# Reading a binder interface on a protein adenylyltransferase

A phenylalanine sits on a helix of this target, with a leucine and a histidine one turn away and charged side chains all around. A neighbouring strand and loops complete the site. The target is a protein adenylyltransferase from Methanobacteriaceae, possibly a single domain of it, and the binder is a 65-residue minibinder that meets it mainly with helices 1 and 3. Every structure and binding effect described here is computed, and none is measured.

Target sequence: MESITSILNQEKIIFAYLHGSFLKENFRDIDLAIYLEKKLDKKEALHLEFEIESELENAIHFPVDVRILNHSPLSFRYNVFKEGTLLFSKDELTRSDFISLTMVMYHDFNFYRKRYMKEALGLEI

Starting binder: MSRVERAKEIIEELAEGGATEEEIDALEAEGKRLLEEALEDGELPEAKYPMLLNKLQTIAREARQ

The two are predicted to dock like this:
Amino acid sequence: MESITSILNQEKIIFAYLHGSFLKENFRDIDLAIYLEKKLDKKEALHLEFEIESELENAIHFPVDVRILNHSPLSFRYNVFKEGTLLFSKDELTRSDFISLTMVMYHDFNFYRKRYMKEALGLEI
Amino acid sequence: MSRVERAKEIIEELAEGGATEEEIDALEAEGKRLLEEALEDGELPEAKYPMLLNKLQTIAREARQ
């Protein structure tokens, strides 16, 4: 954990979470979700994810999956905040605002999705 | 350049946008082949294969839109 945090601290990452299968007994990789100080386009984001993954994998010799939260799908963001473990944060106001926004957007999205599924398709979810 | 590194480059190229449908098909097929070969040869850990394949397929789908 300290090695991961040290490596991540050298990037412009505001906060990071552990999530996914790492939180389970038989994990096969370490899943990280990171929030960046600045917006990146899709190509830049993928490139950074791959670079951070490679740097961490070289340091800890274990598979790592890195995902950038800034523009990730809403359900992914929600699950990270619901079930993930905070590794570090450099700015708690930014983190709190982003979590709050995610929760509002997720519940609004889920309300409309459930309504559509029920009304248009006859499905209860 | 390893098979895995080339597959990552393909994912990044697809994410840039501007490829034709034919180019997207060719890049996705090549990326998939590289990942499969890297898995079979032991270059790619089993845990990484589904993650990279999913990224490749998701980015290719988005590029077609």

All mutations are in the binder. Each mutant is built on and compared with the template, meaning the best design so far.

## Mutant 1

What happens when Pro50 goes to Asp and Met51 to Ile?

Predicted binding is improved. In helix 3, Pro50 has no lasting contact, whereas Asp50 forms a salt bridge with target Arg28. Ile51 rests against target Asp29 and Asp65, as methionine did. The new charge pair or the removal of a helix proline may help, though neither mutation is tested alone. This mutant becomes the template.

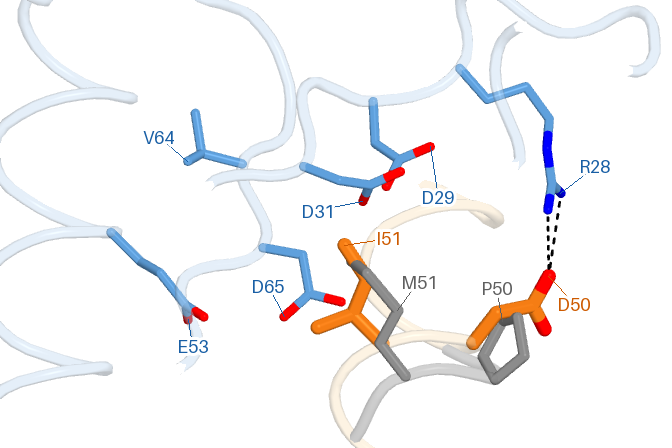
Met51 to Ile and Pro50 to Asp near target Arg28, Asp29 and Asp65, with old side chains gray, new ones orange and target residues blue. Here and below, any dashes link polar atoms that lie close in one sampled model; some don't hold up in repeat predictions, and the text doesn't count them.

## Mutant 2

How does the binder fare with Ala15 to Pro, Lys48 to Met and Asp50 to Glu?

Predicted binding is greatly reduced, and no reliable pose emerges. Methionine cannot replace the salt bridges from Lys48 to target Glu53 and Glu57, or its hydrogen bond to the target's Val64 backbone. Proline may also distort helix 1 where Ala15 meets target Lys42 and Lys43. Glu50 at least keeps its charge.

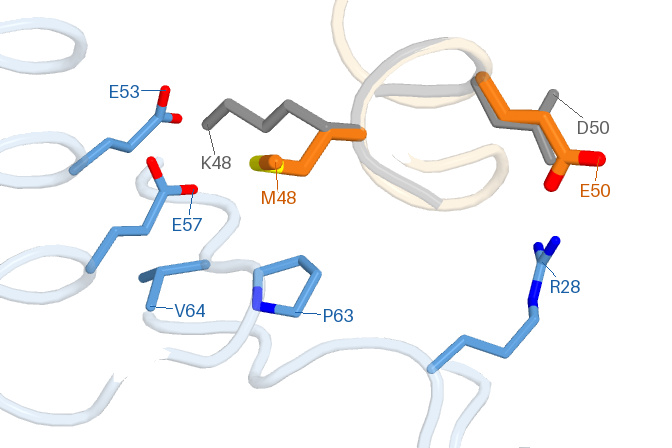
Lys48 to Met and Asp50 to Glu, overlaid on the template's pose near target Arg28, Glu53 and Glu57.

## Mutant 3

What follows from Glu12 to Arg, Glu16 to Lys and Pro45 to Glu?

The set is predicted to be very harmful, leaving no dependable pose. In the template, Glu12 hydrogen-bonds to target His47 and Glu16 pairs with target Lys43. Reversing both charges on helix 1 plausibly repels that lysine. Pro45, in a loop, only grazes target Pro63.

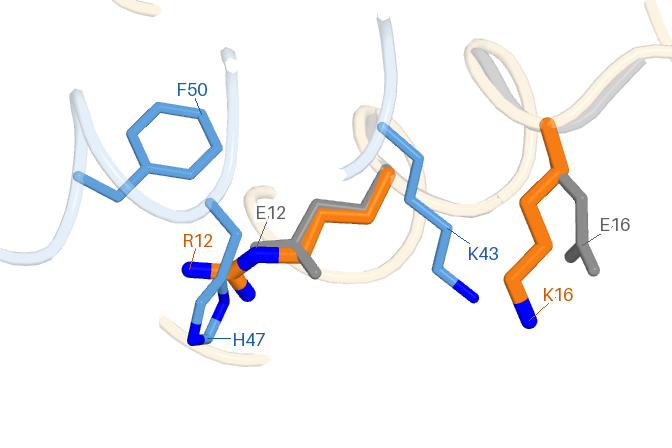
Glu12 to Arg and Glu16 to Lys, overlaid on the template's pose beside target Lys43, His47 and Phe50.

## Mutant 4

What is the effect of Ala47 to Leu with Asp50 to Met?

This is a much poorer predicted binder. Ala47 lies against target Arg28 and Pro63, but leucine touches target Asp29 instead. Met50 gives up the salt bridge to target Arg28 and finds no partner. Two larger, greasy side chains may fit badly beside this polar loop.

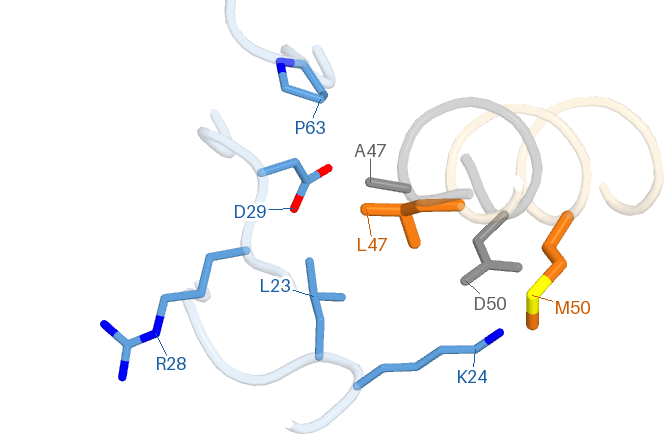
Ala47 to Leu and Asp50 to Met near target Arg28, Asp29 and Pro63.

## Mutant 5

Suppose Lys48 goes to Val, Ile51 to Asn and Lys48's helix neighbour Leu52 to Trp. What then?

The mutant is predicted to bind far more weakly. Val48 touches target Pro63 but loses the lysine's salt bridges and hydrogen bond, a likely cost. Asn51 adds a hydrogen bond to target Glu53, and Trp52 stays on target Phe50. Binder Lys55 also loses its pairing with target Asp65.

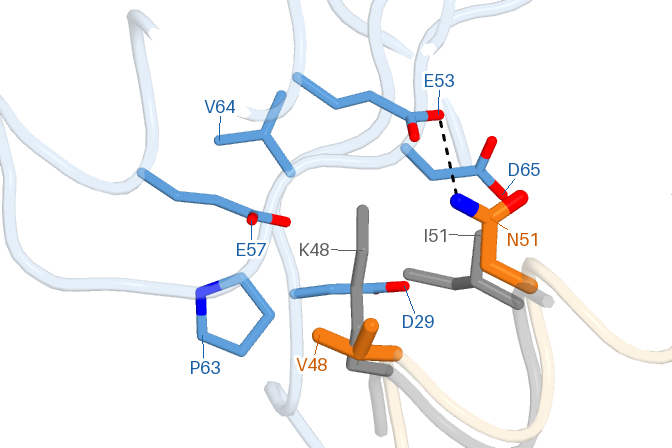
Lys48 to Val and Ile51 to Asn near target Glu53, Glu57, Pro63 and Asp65.

## Mutant 6

What do Lys8 to Ser, Ile11 to Val and Lys48 to Glu do together?

Predicted binding is sharply reduced, with no trustworthy pose. Glu48 would face target Glu53 and Glu57, turning attraction into repulsion. The other mutations shorten two side chains that cover target Phe50, so the cause may be shared.

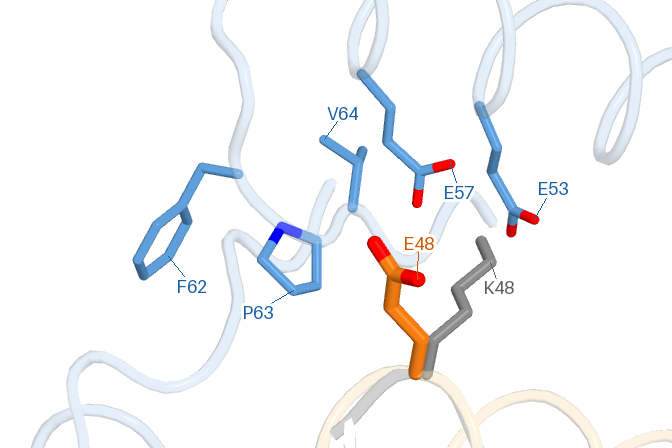
Lys48 to Glu, overlaid on the template's pose near target Glu53, Glu57 and Val64.

## Mutant 7

How do Ala15 to Glu and Ile59 to Ala turn out?

They are predicted to be very harmful, and the binder adopts a different pose. Position 15 leaves target Lys42 and Lys43, and its glutamate meets target Arg67, Pro73 and Ser75. Ala59 loses isoleucine's contact with target Leu46. The new salt bridge to target Arg67 belongs to another arrangement and adds nothing to the original interface.

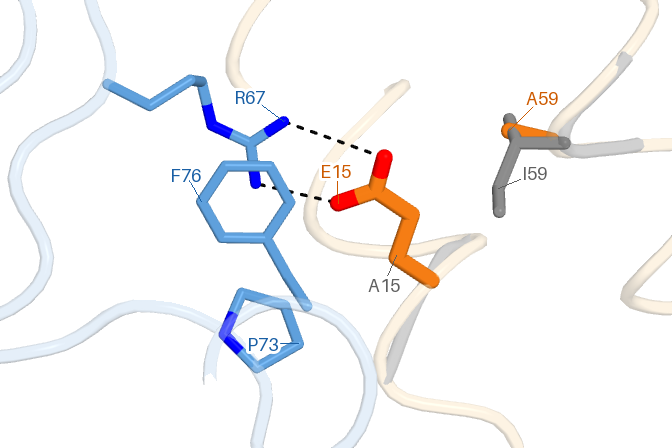
Ala15 to Glu and Ile59 to Ala, with the old binder overlaid on the new pose and target Arg67, Pro73 and Phe76 drawn.

## Mutant 8

What comes of Ala15 to Val, Ala47 to Ile and Ile51 to Thr?

Predicted binding is essentially unchanged. Val15 and Ile47 keep the alanines' contacts and add target Leu46 and Asp29, respectively. Thr51 only brushes target Asp65, while binder Lys55 loses its links to target Glu49 and Val66. Gains and losses may cancel, and the template stays.

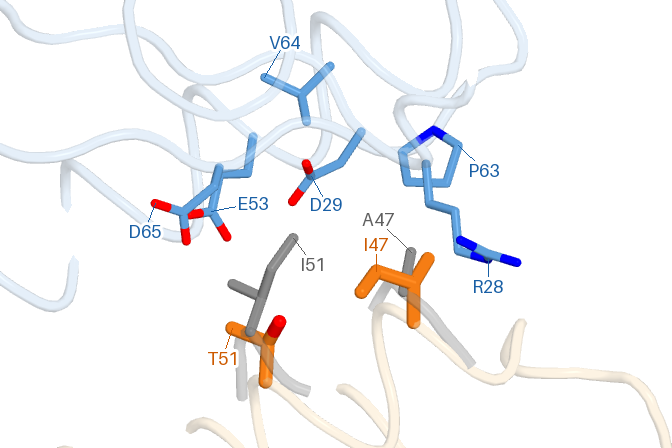
Ala47 to Ile and Ile51 to Thr near target Arg28, Asp29, Pro63 and Asp65.

## Mutant 9

What results from Glu16 to Pro with Asp50 to Asn?

The pair is predicted to be harmless, though no gain. Pro16 still touches target Lys43 but cannot form a salt bridge, and Asn50 lets go of target Arg28. Both charge pairs therefore look dispensable, perhaps because water competes for such bridges at the rim of an interface.

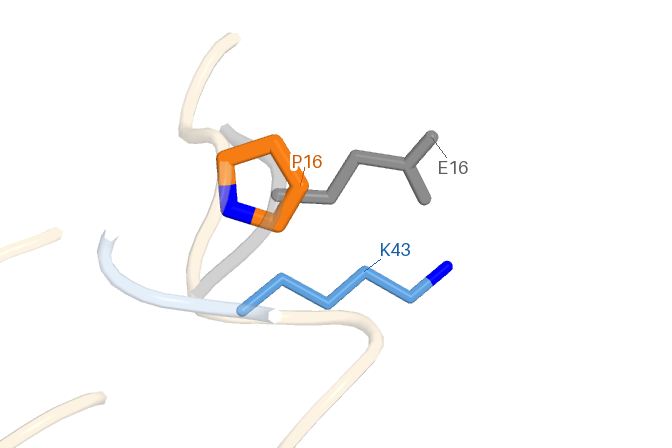
Glu16 to Pro beside target Lys43.

## Mutant 10

What happens with Ile11 to Thr, Glu12 to Leu and Asn54 to Arg?

This mutant is predicted to bind more tightly. Thr11 keeps contact with target Leu46 and Phe50. Leu12 gives up the hydrogen bond to target His47 but lies across target Lys43, Leu46, His47 and Phe50, a patch with ample nonpolar surface. Asn54 has no steady partner, whereas Arg54 pairs with target Asp65 and leans on target Arg67 despite their like charges.

The nonpolar cover and the salt bridge could each contribute. All three mutations enter the template.

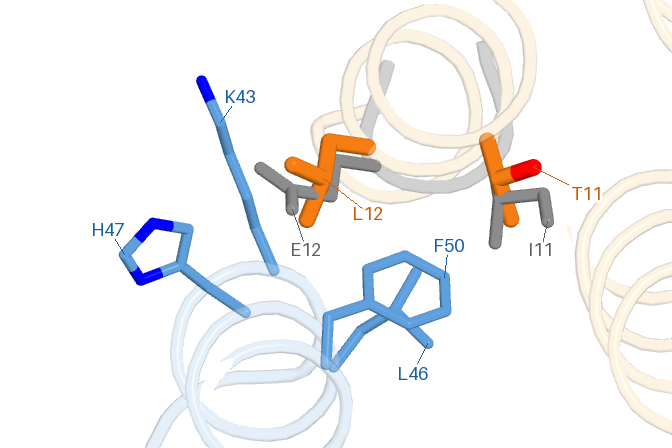
Glu12 to Leu and Ile11 to Thr against target Lys43, Leu46, His47 and Phe50.

## Mutant 11

How does the binder respond to Glu46 to Thr, Lys55 to Val and Glu62 to Asp?

Predicted binding falls steeply, and the pose becomes uncertain. Lys55 bridges target Glu49, Glu53 and Asp65 and hydrogen-bonds to the target's Val66 backbone. Valine can do none of this, making it the likeliest cause. Asp62 also has less reach toward target Lys42, while Glu46 hardly meets target Arg28 anyway.

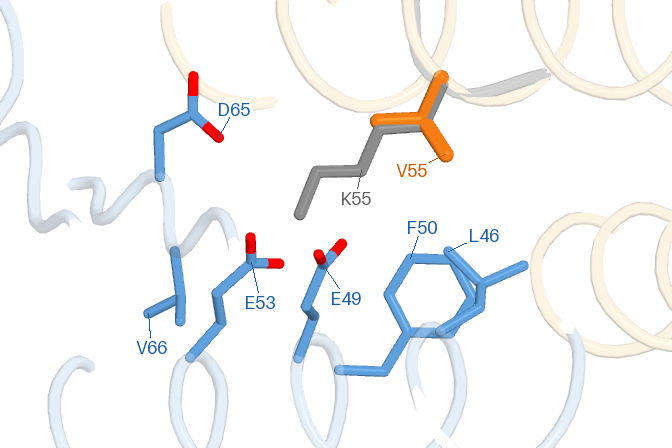
Lys55 to Val, overlaid on the template's pose near target Glu49, Glu53, Asp65 and Val66.

## Mutant 12

What about Lys8 to Gly, Leu52 to Asn and Ile59 to Thr?

Predicted binding is about the same. Gly8 loses a hydrogen bond to target Ser54, and both it and Asn52 merely skim target Phe50. Thr59 keeps target Leu46 but releases Lys42. Binder Thr11 and Leu12 still cover the phenylalanine, which may explain the tolerance.

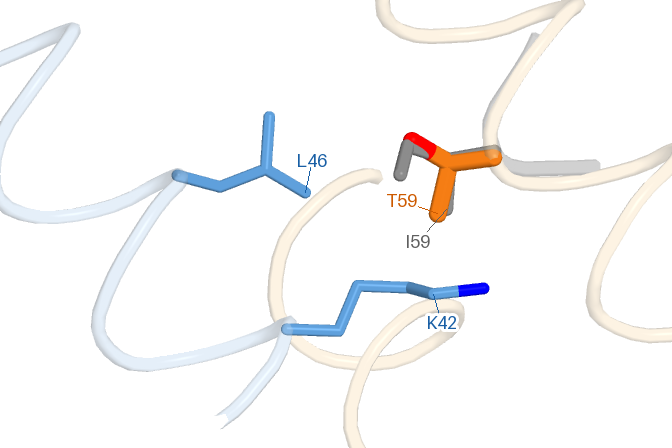
Ile59 to Thr near target Lys42 and Leu46.

## Mutant 13

What follows from Thr11 to Ser, Glu16 to Ala and Ile59 to Ala?

These are predicted to be harmless, without improving on the template. Ser11 and Ala59 both withdraw from target Leu46, although binder Lys55 now touches it. Ala16 rests on target Lys43 with no salt bridge, again suggesting that this charge pair is optional.

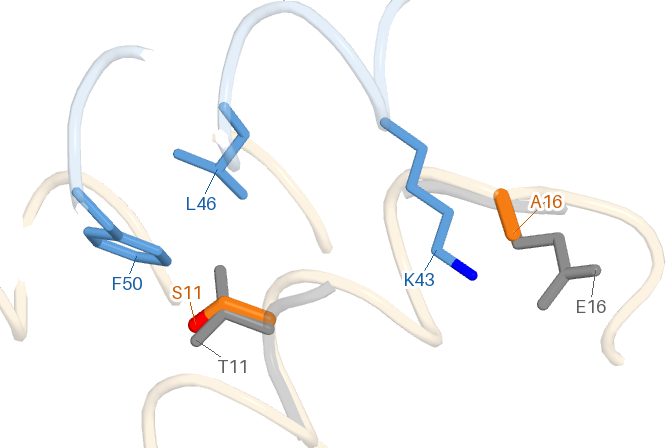
Thr11 to Ser and Glu16 to Ala near target Lys43, Leu46 and Phe50.

## Mutant 14

How do Lys8 to Phe and Lys55 to Arg fare?

The result is a far poorer predicted binder. Phe8 spreads over target Leu46, His47 and Phe50, while binder Thr11 and Leu12 lose target Phe50, as though the ring displaces helix 1. Arg55 still pairs with target Glu53 and Asp65 but loses Glu49 and Val66. Mutant 8 tolerates those last losses, which casts some suspicion on Phe8, though arginine's bulk may also matter.

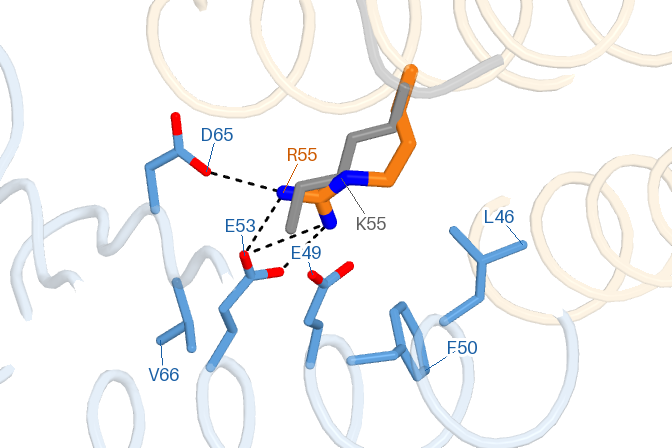
Lys55 to Arg near target Glu49, Glu53, Asp65 and Val66.

## Mutant 15

What is the effect of Lys48 to Phe with Leu52 to Met?

Predicted binding is reduced. Phe48 lies against target Glu57, Phe62 and Pro63 but forms none of lysine's polar bonds. Met52 slips off target Phe50. Since mutant 12 tolerates little contact at position 52, the missing lysine is the more probable cause.

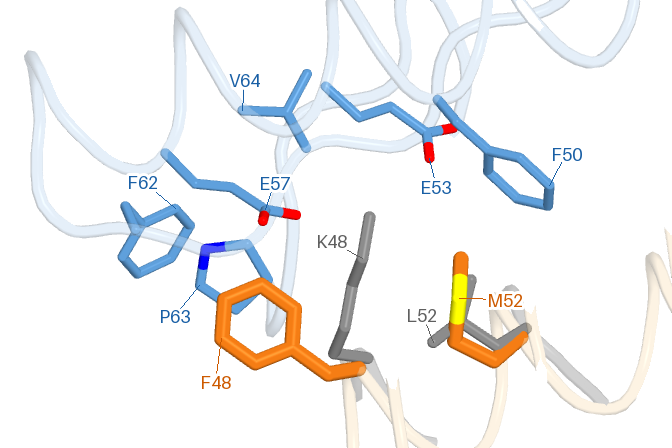
Lys48 to Phe and Leu52 to Met near target Phe50, Glu57, Phe62 and Pro63.

## Mutant 16

What do Ala19 to Leu and Ile59 to Ala do?

They leave predicted binding about where it is. Loop position 19 has no regular target contact with either side chain. Ala59 gives up target Lys42 and Leu46, as in mutant 13. This repeated tolerance points to Glu15 as the trouble in mutant 7, albeit on an earlier template.

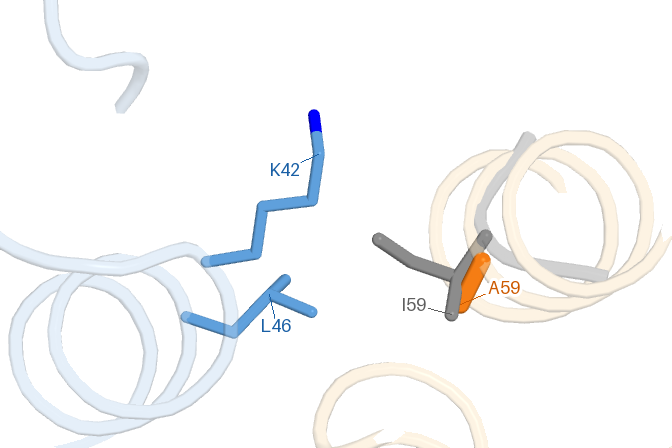
Ile59 to Ala near target Lys42 and Leu46.

## Mutant 17

What comes of Ala15 to Met with Asp50 to Tyr?

The mutant is predicted to bind more weakly. Met15 adds target Leu46 to alanine's contacts, and Tyr50 loses target Arg28. Similar contact changes are tolerated in mutants 8 and 9, so contacts alone do not explain the drop. Side-chain size may be involved.

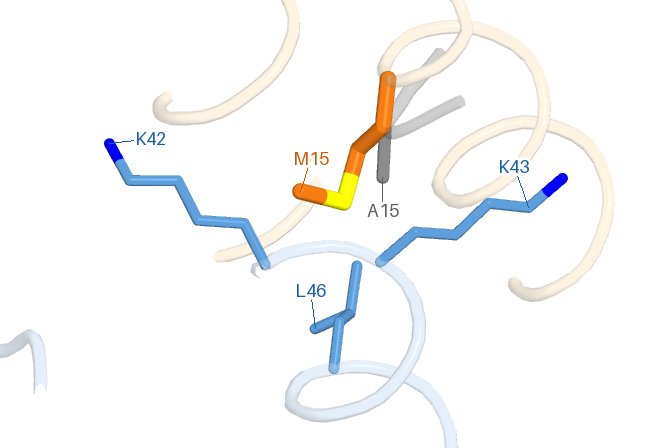
Ala15 to Met near target Lys42, Lys43 and Leu46.

## Mutant 18

What happens when Lys8 goes to Met and Glu62 to Lys?

The pair is predicted to be very harmful, and no credible pose is found. Lys62 would replace a salt bridge to target Lys42 with repulsion. Met8 cannot keep lysine's hydrogen bond to target Ser54, but neither can the tolerated Gly8, so the charge reversal is the stronger suspect.

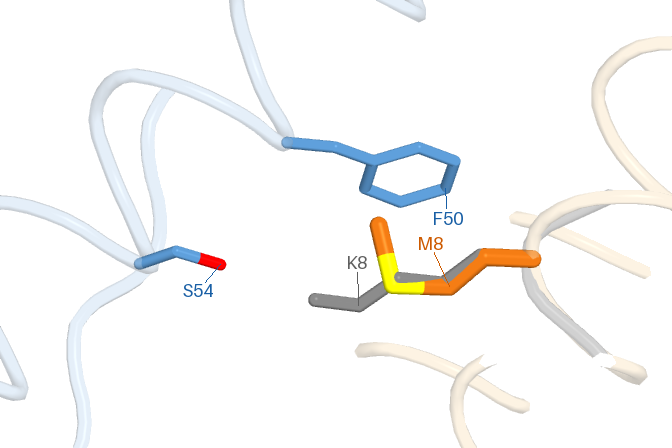
Lys8 to Met, overlaid on the template's pose near target Phe50 and Ser54.

## The final design

Mutant 10 is the best overall, a far better predicted binder than the start, with a confidently modelled interface. It carries Ile11 to Thr, Glu12 to Leu, Pro50 to Asp, Met51 to Ile and Asn54 to Arg.

Final binder: MSRVERAKEITLELAEGGATEEEIDALEAEGKRLLEEALEDGELPEAKYDILLRKLQTIAREARQ

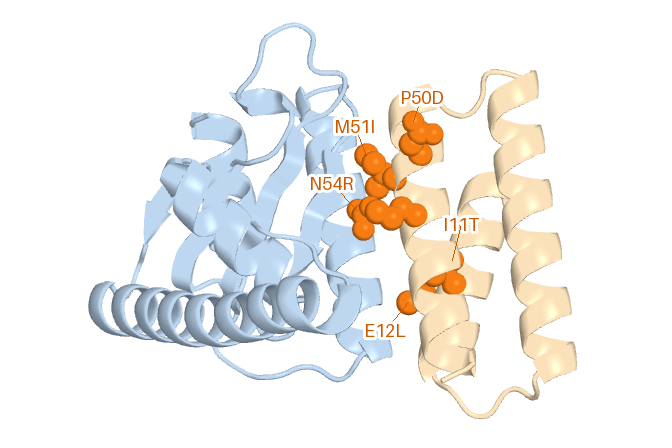
The final complex, with the target pale blue, the binder pale orange and side chains that differ from the start as orange spheres.

## What the target wants

The predictions favor lysines at binder positions 48 and 55, facing the acidic cluster of target Glu49, Glu53, Glu57 and Asp65 and bonding to the strand's backbone. Every mutant replacing either lysine is a poorer predicted binder, though each also carries other mutations. Arg54 adds another positive charge at target Asp65, with Ile51 packed alongside.

On helix 1, they favor Leu12 over target Leu46 and Phe50, a modest side chain at 11, and alanine or valine at 15. Glu62 suits target Lys42. Positions 16, 52 and 59 accept smaller residues, and position 50 takes aspartate or asparagine.

The predictions argue against a negative charge at 48, positive charges facing target Lys42 and Lys43, and bulky replacements at 8, 15 or 50. These warnings are all inferred from combined mutations.